A minibinder against a Pedobacter CSD domain-containing protein

An arginine just after the target's amino terminus marked one end of the binding site, offering a positive charge and several hydrogen-bond donors. From there the site crossed nonpolar strand residues to a loop bearing a lysine. The target was a CSD (cold-shock domain) protein from Pedobacter, and the binder a helical minibinder of 91 residues. All structures and effects on binding were computed, and none was tested by experiment.

Target sequence: MRKGIVILIDPVSDKGYIVDENEQDIPFFISSLTGGVEVGDRVTFEIKLSKSGLTAVSIAVYVEQPAKDQSLLPSPLSIYISKESPE

Starting binder: MSEKTRRRVLKVLKFIEKEYKYYKGKSPYSYEADQNIEQLLEFLKELLEEPSDEEIENGIQFLNYAYGNTPGFPEELYYEIMEALEILKNR

The two are predicted to dock like this:
Amino acid sequence: MRKGIVILIDPVSDKGYIVDENEQDIPFFISSLTGGVEVGDRVTFEIKLSKSGLTAVSIAVYVEQPAKDQSLLPSPLSIYISKESPE
Amino acid sequence: MSEKTRRRVLKVLKFIEKEYKYYKGKSPYSYEADQNIEQLLEFLKELLEEPSDEEIENGIQFLNYAYGNTPGFPEELYYEIMEALEILKNR
């Protein structure tokens, strides 16, 4: 899972940029976002290749958790969204 | 693109696909490396249809980024995918 910080959002061009942990700028399309994201947000993302090149996708804001006890990490077992059947 | 070049790239691609299928179920390293390799293989197939120089360079840039920033990306696959891209670049 890749981490970075959003450094630019330009709604006119439908483009934003994330700087990754190696100080490389990764573009993303604002229209691909599923939630609110602002400049300065810490995000996780994946990379995608198309004929237009490298982009960031699956962008999610994350909050760095306190490092006291890793057993406090929430389980993803709860189905939080919708009454659709779990697998 | 010449048919000779297309056949050379297809031969390399087929070899990469075979090698990747063998290792995919046995890789302990990262789901992300597998996703990057699958994207690169699909991308190479798309390039067979009349690639532009820009599209080929975009593939090279992605490959270099993925290899340098993704734990568990196999060195052998990096060089083989790069070989396919270099064949296209020199078409």

The binder faced the site with its second and third helices. Each mutant was made from the best design so far, the incumbent, and compared with it. Edited residues always belong to the binder.

1. Phe43Ile was predicted to be strongly affinity-reducing. In helix 2, Phe43 had rested against target Leu49, Ser50 and Lys51, whereas the mutant had no reliable docking position. Isoleucine is also nonpolar, but its shorter, branched side chain probably could not cover this edge of the site as a flat ring did.

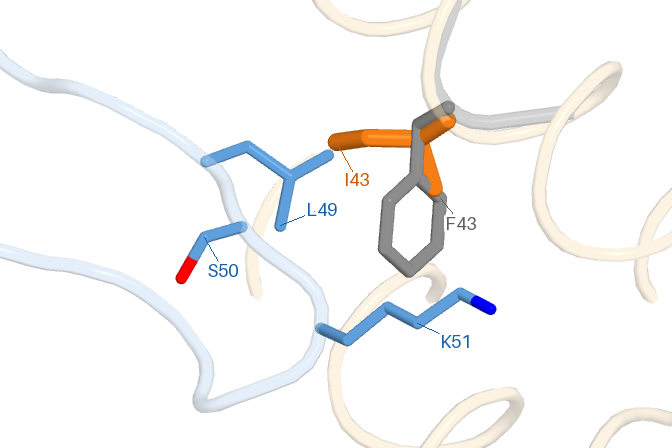
Phe43Ile, overlaid on the earlier pose beside target Leu49, Ser50 and Lys51, with the old side chain gray, the new one orange and target residues blue. These views use one predicted model apiece and draw its polar contacts as dashes; the text goes by what most predictions agree on, which may be fewer bonds.

2. With Glu46Lys, Glu55Trp, Phe62Ala and Asn69Tyr in place, predicted binding fell sharply, and no dependable complex emerged. Binder Phe62 had packed against target Ile47, Lys48, Leu49 and Leu54, a surface that alanine would leave largely bare. Asn69 had hydrogen-bonded to target Asn22, while both glutamates lay by target Lys51. Any of these changes could have contributed.

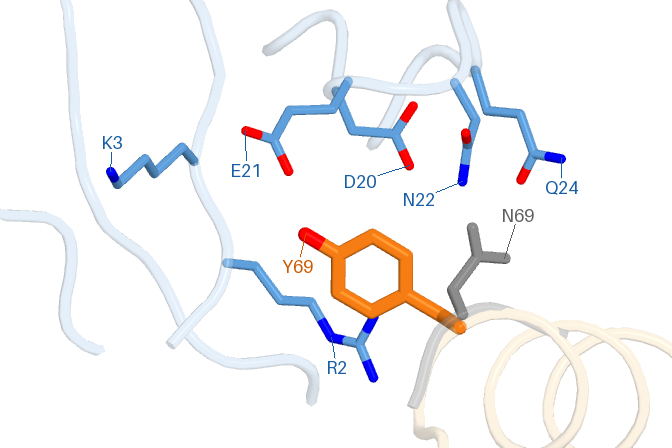
Asn69Tyr, overlaid on the earlier pose near target Arg2, Asp20, Asn22 and Gln24.

3. Next to the incumbent, the mutant with Glu32Asp, Phe43Trp and Thr70Ser was predicted to bind far worse. Glu32 had made a salt bridge with target Arg2 and a hydrogen bond to the target's Met1 backbone, and Thr70 had also bonded to Arg2. Trimming both while enlarging the ring at 43 may have upset the fit, but the pose was too uncertain to tell.

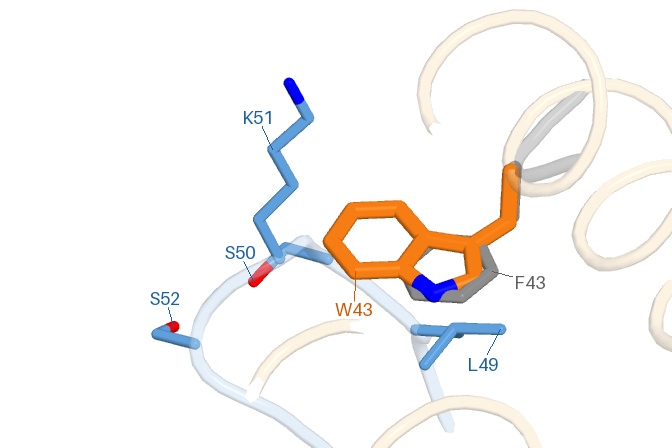
Phe43Trp, overlaid on the earlier pose beside target Leu49, Ser50, Lys51 and Ser52.

4. Gln35Tyr, Phe43His, Glu55Phe and Ala66Asp together were computed to be severely affinity-reducing, with no settled pose. Gln35 and Ala66 had lacked steady target contacts. Histidine offered a smaller, more polar ring at 43, and phenylalanine removed an acid beside target Lys51, so the loop end of the site plausibly suffered.

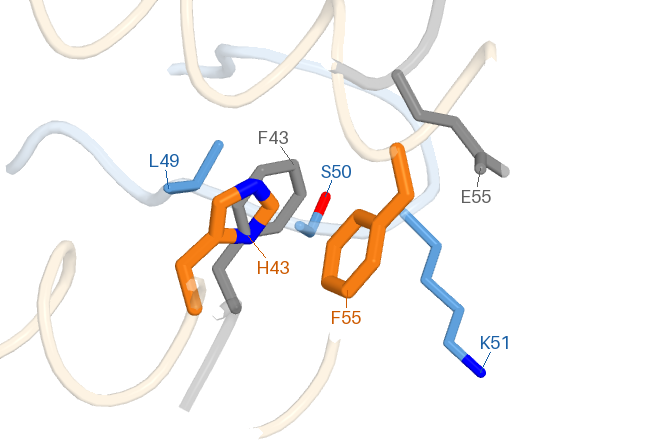
Phe43His and Glu55Phe with target Leu49, Ser50 and Lys51.

5. With Gln35Tyr, Phe43Tyr, Ala66Phe and Thr70Glu, modeled binding dropped steeply and the binder could not be placed with assurance. Position 43 stayed aromatic, but two large rings appeared where there had been no regular contact, and Thr70, a hydrogen-bond partner of target Arg2, was replaced. Crowding was one possible cause.

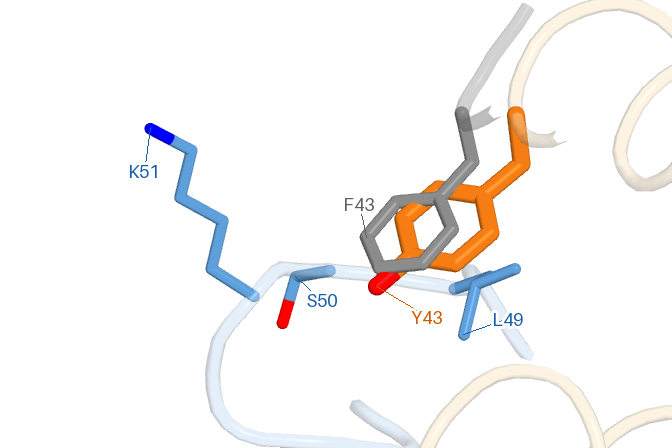
Phe43Tyr with target Leu49, Ser50 and Lys51.

6. Compared with the incumbent, the mutant carrying Glu32Asn, Gln39Glu, Glu55Thr and Thr70Trp was expected to bind much more weakly. Its docking was unresolved. The edits removed acids near target Arg2 and Lys51 and put bulk at 70. Gln39 had hydrogen-bonded to the backbone of target Ile47 and Leu49; glutamate can accept such bonds but, unlike an amide, cannot normally donate them.

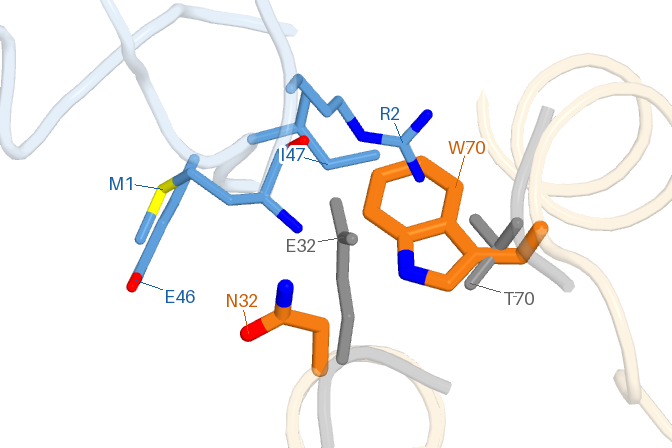
Glu32Asn and Thr70Trp, overlaid on the earlier pose near target Met1, Arg2, Glu46 and Ile47.

7. Asn36Glu, Phe43Trp, Glu55Asp and Thr70Ser were jointly predicted to be affinity-enhancing, and this mutant became the incumbent. Where Asn36 had only grazed the target, Glu36 formed a salt bridge with its Arg2 and packed against its Ile47. Asp55 added a salt bridge to target Lys51, while Trp43 and Ser70 kept their predecessors' contacts. Binder Leu40 lost its packing on target Leu49, and binder Asn58 its bond to the target's Lys51 backbone. Charge pairing at both ends probably outweighed these losses, though no edit was isolated. Trp43 and Ser70 had also appeared in mutant 3, so their surroundings evidently mattered.

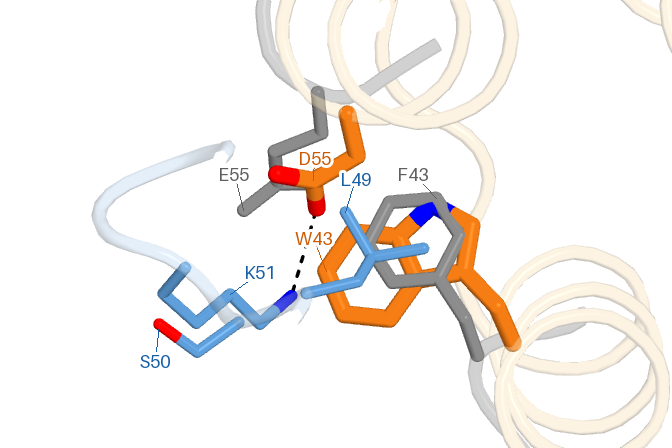
Phe43Trp and Glu55Asp with target Leu49, Ser50 and Lys51.

8. With Glu36Thr, Gln39Ile and Gly59Leu in place, predicted binding fell heavily, leaving no credible pose. Threonine could not keep the salt bridge to target Arg2, nor could isoleucine's side chain bond to the target backbone. Leucine also added bulk where Gly59 had just brushed target Leu49.

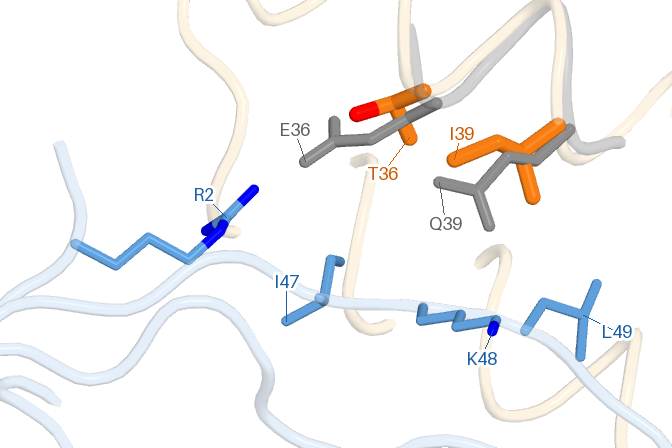
Gln39Ile and Glu36Thr, overlaid on the earlier pose near target Arg2, Ile47, Lys48 and Leu49.

9. Beside the incumbent, the mutant with Glu36Arg, Asn58Gln, Tyr65Leu and Asn69Glu was computed to bind far worse and had no well-defined placement. Tyr65 had packed among target Arg2, Asp20, Gln24, Ile26, Ile47 and Leu54 and hydrogen-bonded to Asp20. Leucine lacks both its ring and its hydroxyl. Arginine at 36 would also face a like charge in target Arg2, another likely penalty.

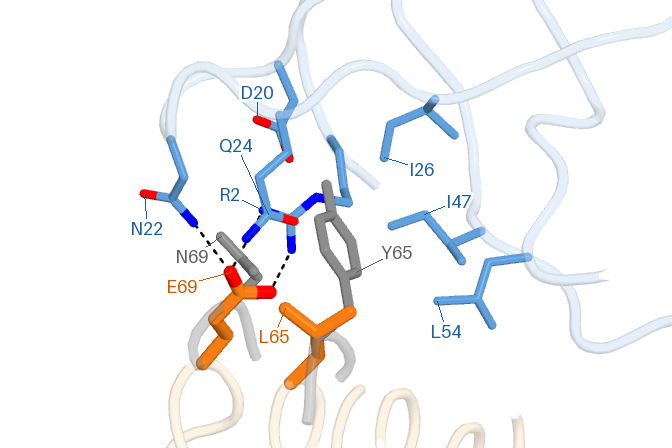
Tyr65Leu and Asn69Glu with target Arg2, Asp20, Asn22, Gln24, Ile26, Ile47 and Leu54.

10. The combination of Trp43Arg, Asp55Asn and Ser70Val was predicted to be strongly affinity-reducing, and the model gave no trustworthy complex. Target Lys51 lost its acidic partner and was offered a positive neighbor in place of a ring, a plausibly repulsive exchange. Valine also lacked the hydroxyl available to target Arg2.

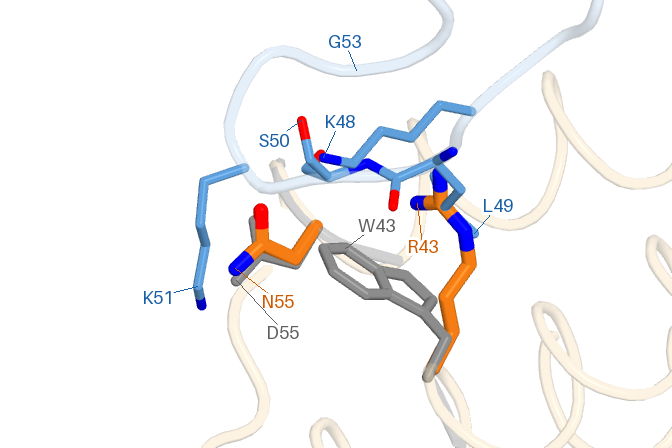
Trp43Arg and Asp55Asn, overlaid on the earlier pose near target Leu49, Ser50 and Lys51.

11. With Glu32Asp alone, predicted binding stayed about level, and the incumbent was retained. Both acids hydrogen-bonded to the backbone of target Met1. With Glu36 now paired to target Arg2, the extra reach of glutamate at 32 was apparently dispensable.

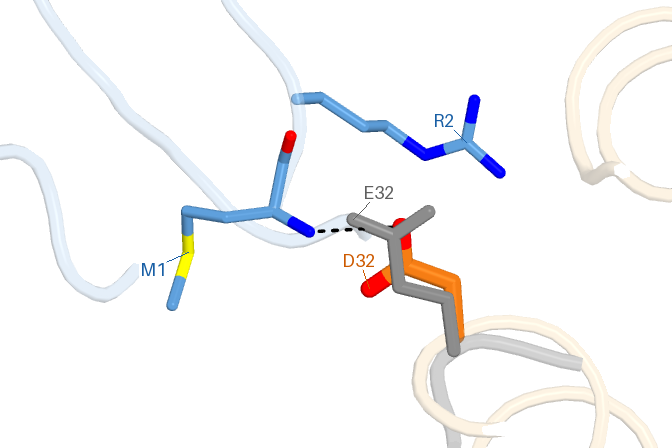
Glu32Asp with target Met1 and Arg2, the old binder overlaid on the new pose.

12. Relative to the incumbent, the mutant bearing Ser27Ala, Gln35Tyr, Gln39Asn and Trp43Tyr was expected to bind far less well, and its pose was unreliable. Ser27 and Gln35 had made no lasting target contact. Asparagine kept the amide at 39 but may have been too short to reach the backbone of target Ile47 and Leu49, while the ring at 43 also shrank.

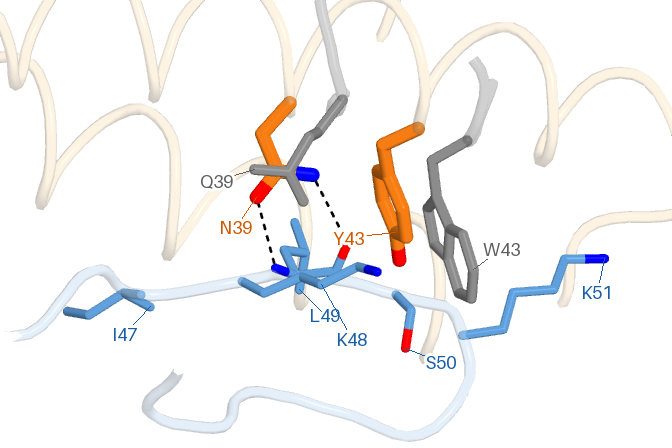
Trp43Tyr and Gln39Asn with target Ile47, Lys48, Leu49, Ser50 and Lys51.

13. Glu32Lys, Glu36Asp and Asn58Thr were together computed to be severely affinity-reducing, with no convincing binding mode. Lysine brought positive charge near target Arg2 just as that residue's salt-bridge partner was shortened. Threonine replaced an asparagine that had leaned on target Gly53. These effects could not be separated.

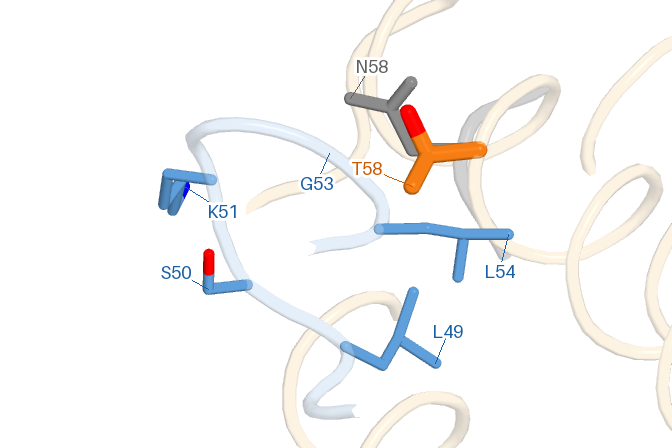
Asn58Thr with target Leu49, Ser50, Lys51, Gly53 and Leu54.

14. With Gly68His in place, modeled binding was essentially unchanged, and the edit was not kept. Neither residue at this helix 3 position touched the target consistently. Neighboring binder Asn69 gained a hydrogen bond to target Gln24, without evident benefit.

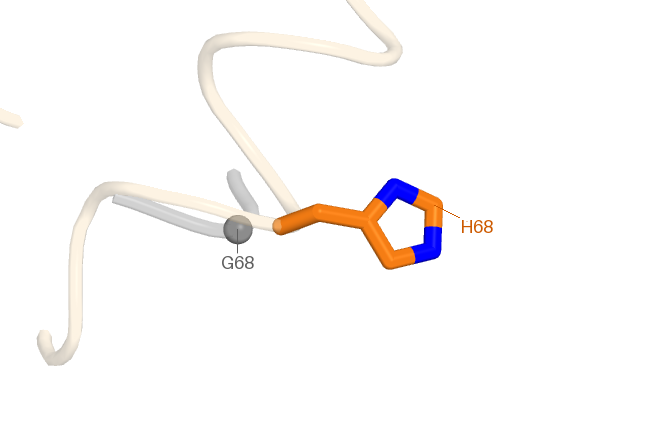
Gly68His, with no target residue close enough to draw.

15. Next to the incumbent, the Trp43Tyr mutant was predicted to bind worse. Tyrosine still lay against target Leu49, Ser50 and Lys51, and the contacts that binder Leu40 and Asn58 had lost in mutant 7 returned. The contacts alone therefore did not explain the decline, although tryptophan's broader ring may have covered the surface better.

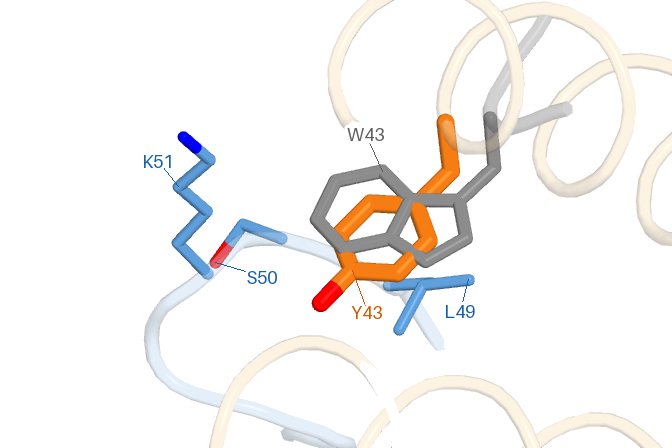
Trp43Tyr with target Leu49, Ser50 and Lys51.

16. Glu32Asp, Ala33Tyr and Ala66Ser were predicted to be strongly affinity-enhancing as a set, giving a new incumbent. Asp32 only skimmed target Met1, Tyr33 had no steady target contact, and Ser66 lightly touched target Arg2. Binder Asn69 gained packing against target Asn22. These small shifts hardly explained so large a gain. Since Glu32Asp alone had been neutral, one or both of the other edits were probably involved.

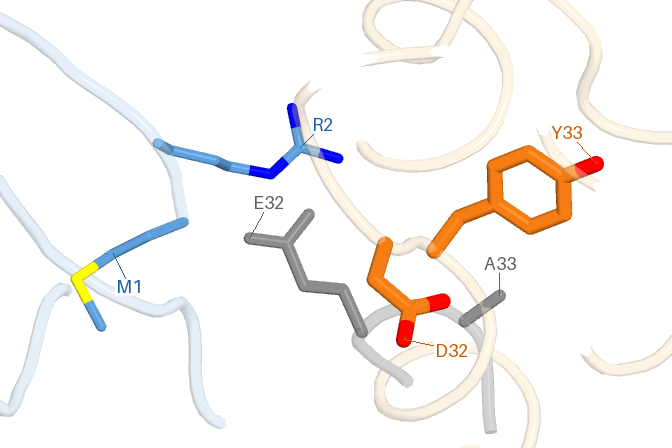
Glu32Asp and Ala33Tyr with target Met1 and Arg2.

17. With Tyr29Asp in place, predicted binding rose, and the edit was carried forward. This loop position made no steady target contact before or after, so direct contacts offered no explanation. An effect on loop shape or overall charge was possible.

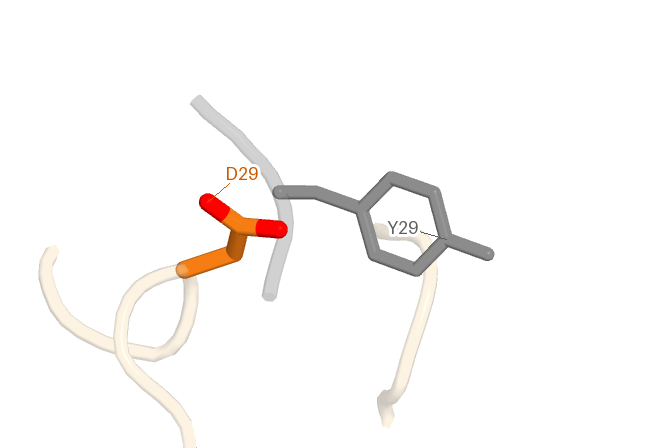
Tyr29Asp, with no target residue close enough to draw.

18. Against the incumbent, the mutant with Asp32Leu, Gln39Leu and Phe62Leu was computed to bind far worse and found no assured pose. In the incumbent, Asp32 bonded to the backbone of target Met1, and Gln39 to that of target Ile47 and Leu49. Leucine side chains could make none of these bonds, and at 62 leucine offered less packing surface than phenylalanine.

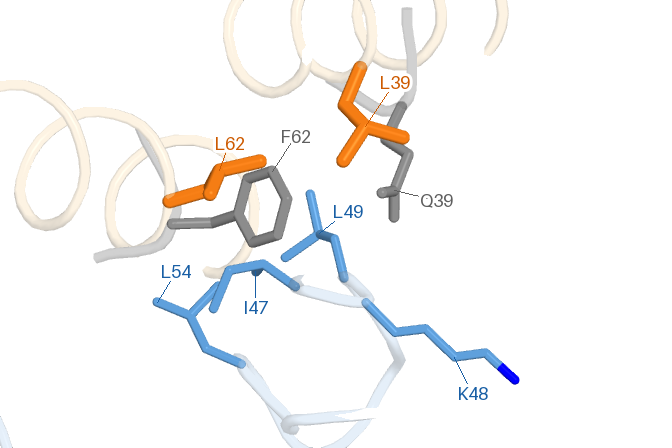
Phe62Leu and Gln39Leu with target Ile47, Lys48, Leu49 and Leu54.

19. Glu36Lys, Leu40Ile, Tyr65Leu and Asn69Gly were collectively predicted to be strongly affinity-reducing, leaving the complex ill defined. Leu40 had been peripheral, but the other edits reversed the charge facing target Arg2, removed the ring and hydroxyl beside target Asp20, and deleted the amide next to target Asn22 and Gln24. Much of the polar network was probably lost at once.

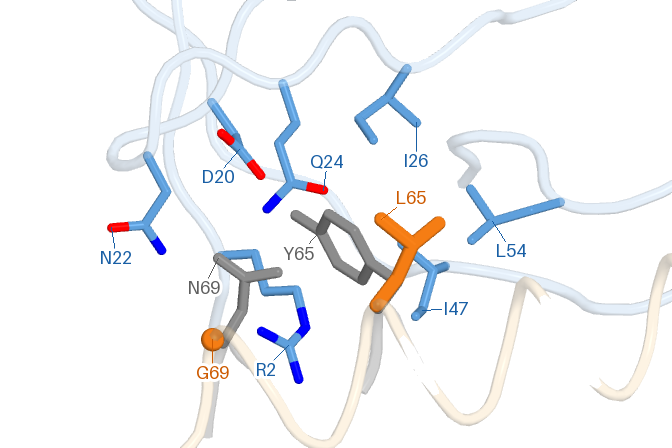
Tyr65Leu and Asn69Gly, overlaid on the earlier pose near target Arg2, Asp20, Asn22, Gln24 and Ile26.

The best design was mutant 17, which had a confidently modeled interface and was predicted to bind far better than the start. It carried Tyr29Asp, Glu32Asp, Ala33Tyr, Asn36Glu, Phe43Trp, Glu55Asp, Ala66Ser and Thr70Ser.

Final binder: MSEKTRRRVLKVLKFIEKEYKYYKGKSPDSYDYDQEIEQLLEWLKELLEEPSDEDIENGIQFLNYSYGNSPGFPEELYYEIMEALEILKNR

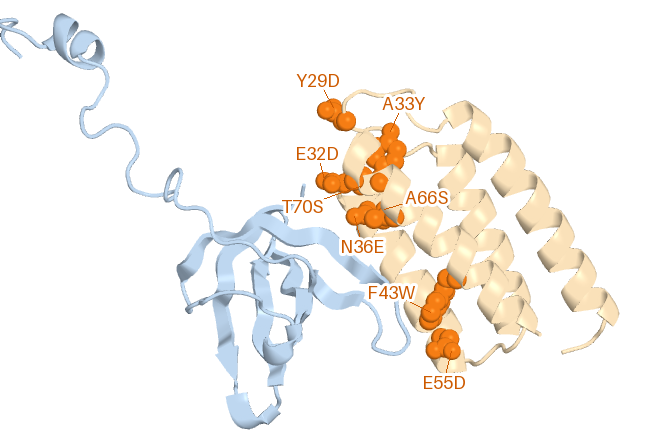
The final complex, with the target pale blue, the binder pale orange and side chains that differ from the start as orange spheres.

The predictions favored an aromatic center flanked by acids. Binder Phe62 and Tyr65 covered the target's nonpolar strand residues, with the tyrosine also bonding to target Asp20. Binder Glu36 and Asp55 paired with target Arg2 and Lys51, and position 43 called for a broad ring, tryptophan doing better than tyrosine. Gln39 supplied a long amide for the target backbone and Asn69 an amide for target Asn22 and Gln24, while an acid at 32 and a small hydroxyl residue at 70 served target Met1 and Arg2. Asp29 and the set containing Tyr33 and Ser66 were also favored, for reasons the contacts left unclear.

The predictions argued against positive charges facing the target's Arg2 or Lys51, against replacing the aromatic rings with aliphatic side chains, and against shortening Gln39 or removing its amide. Apart from the single edits at 43, these warnings came from combined edits and remained inferences for any one position.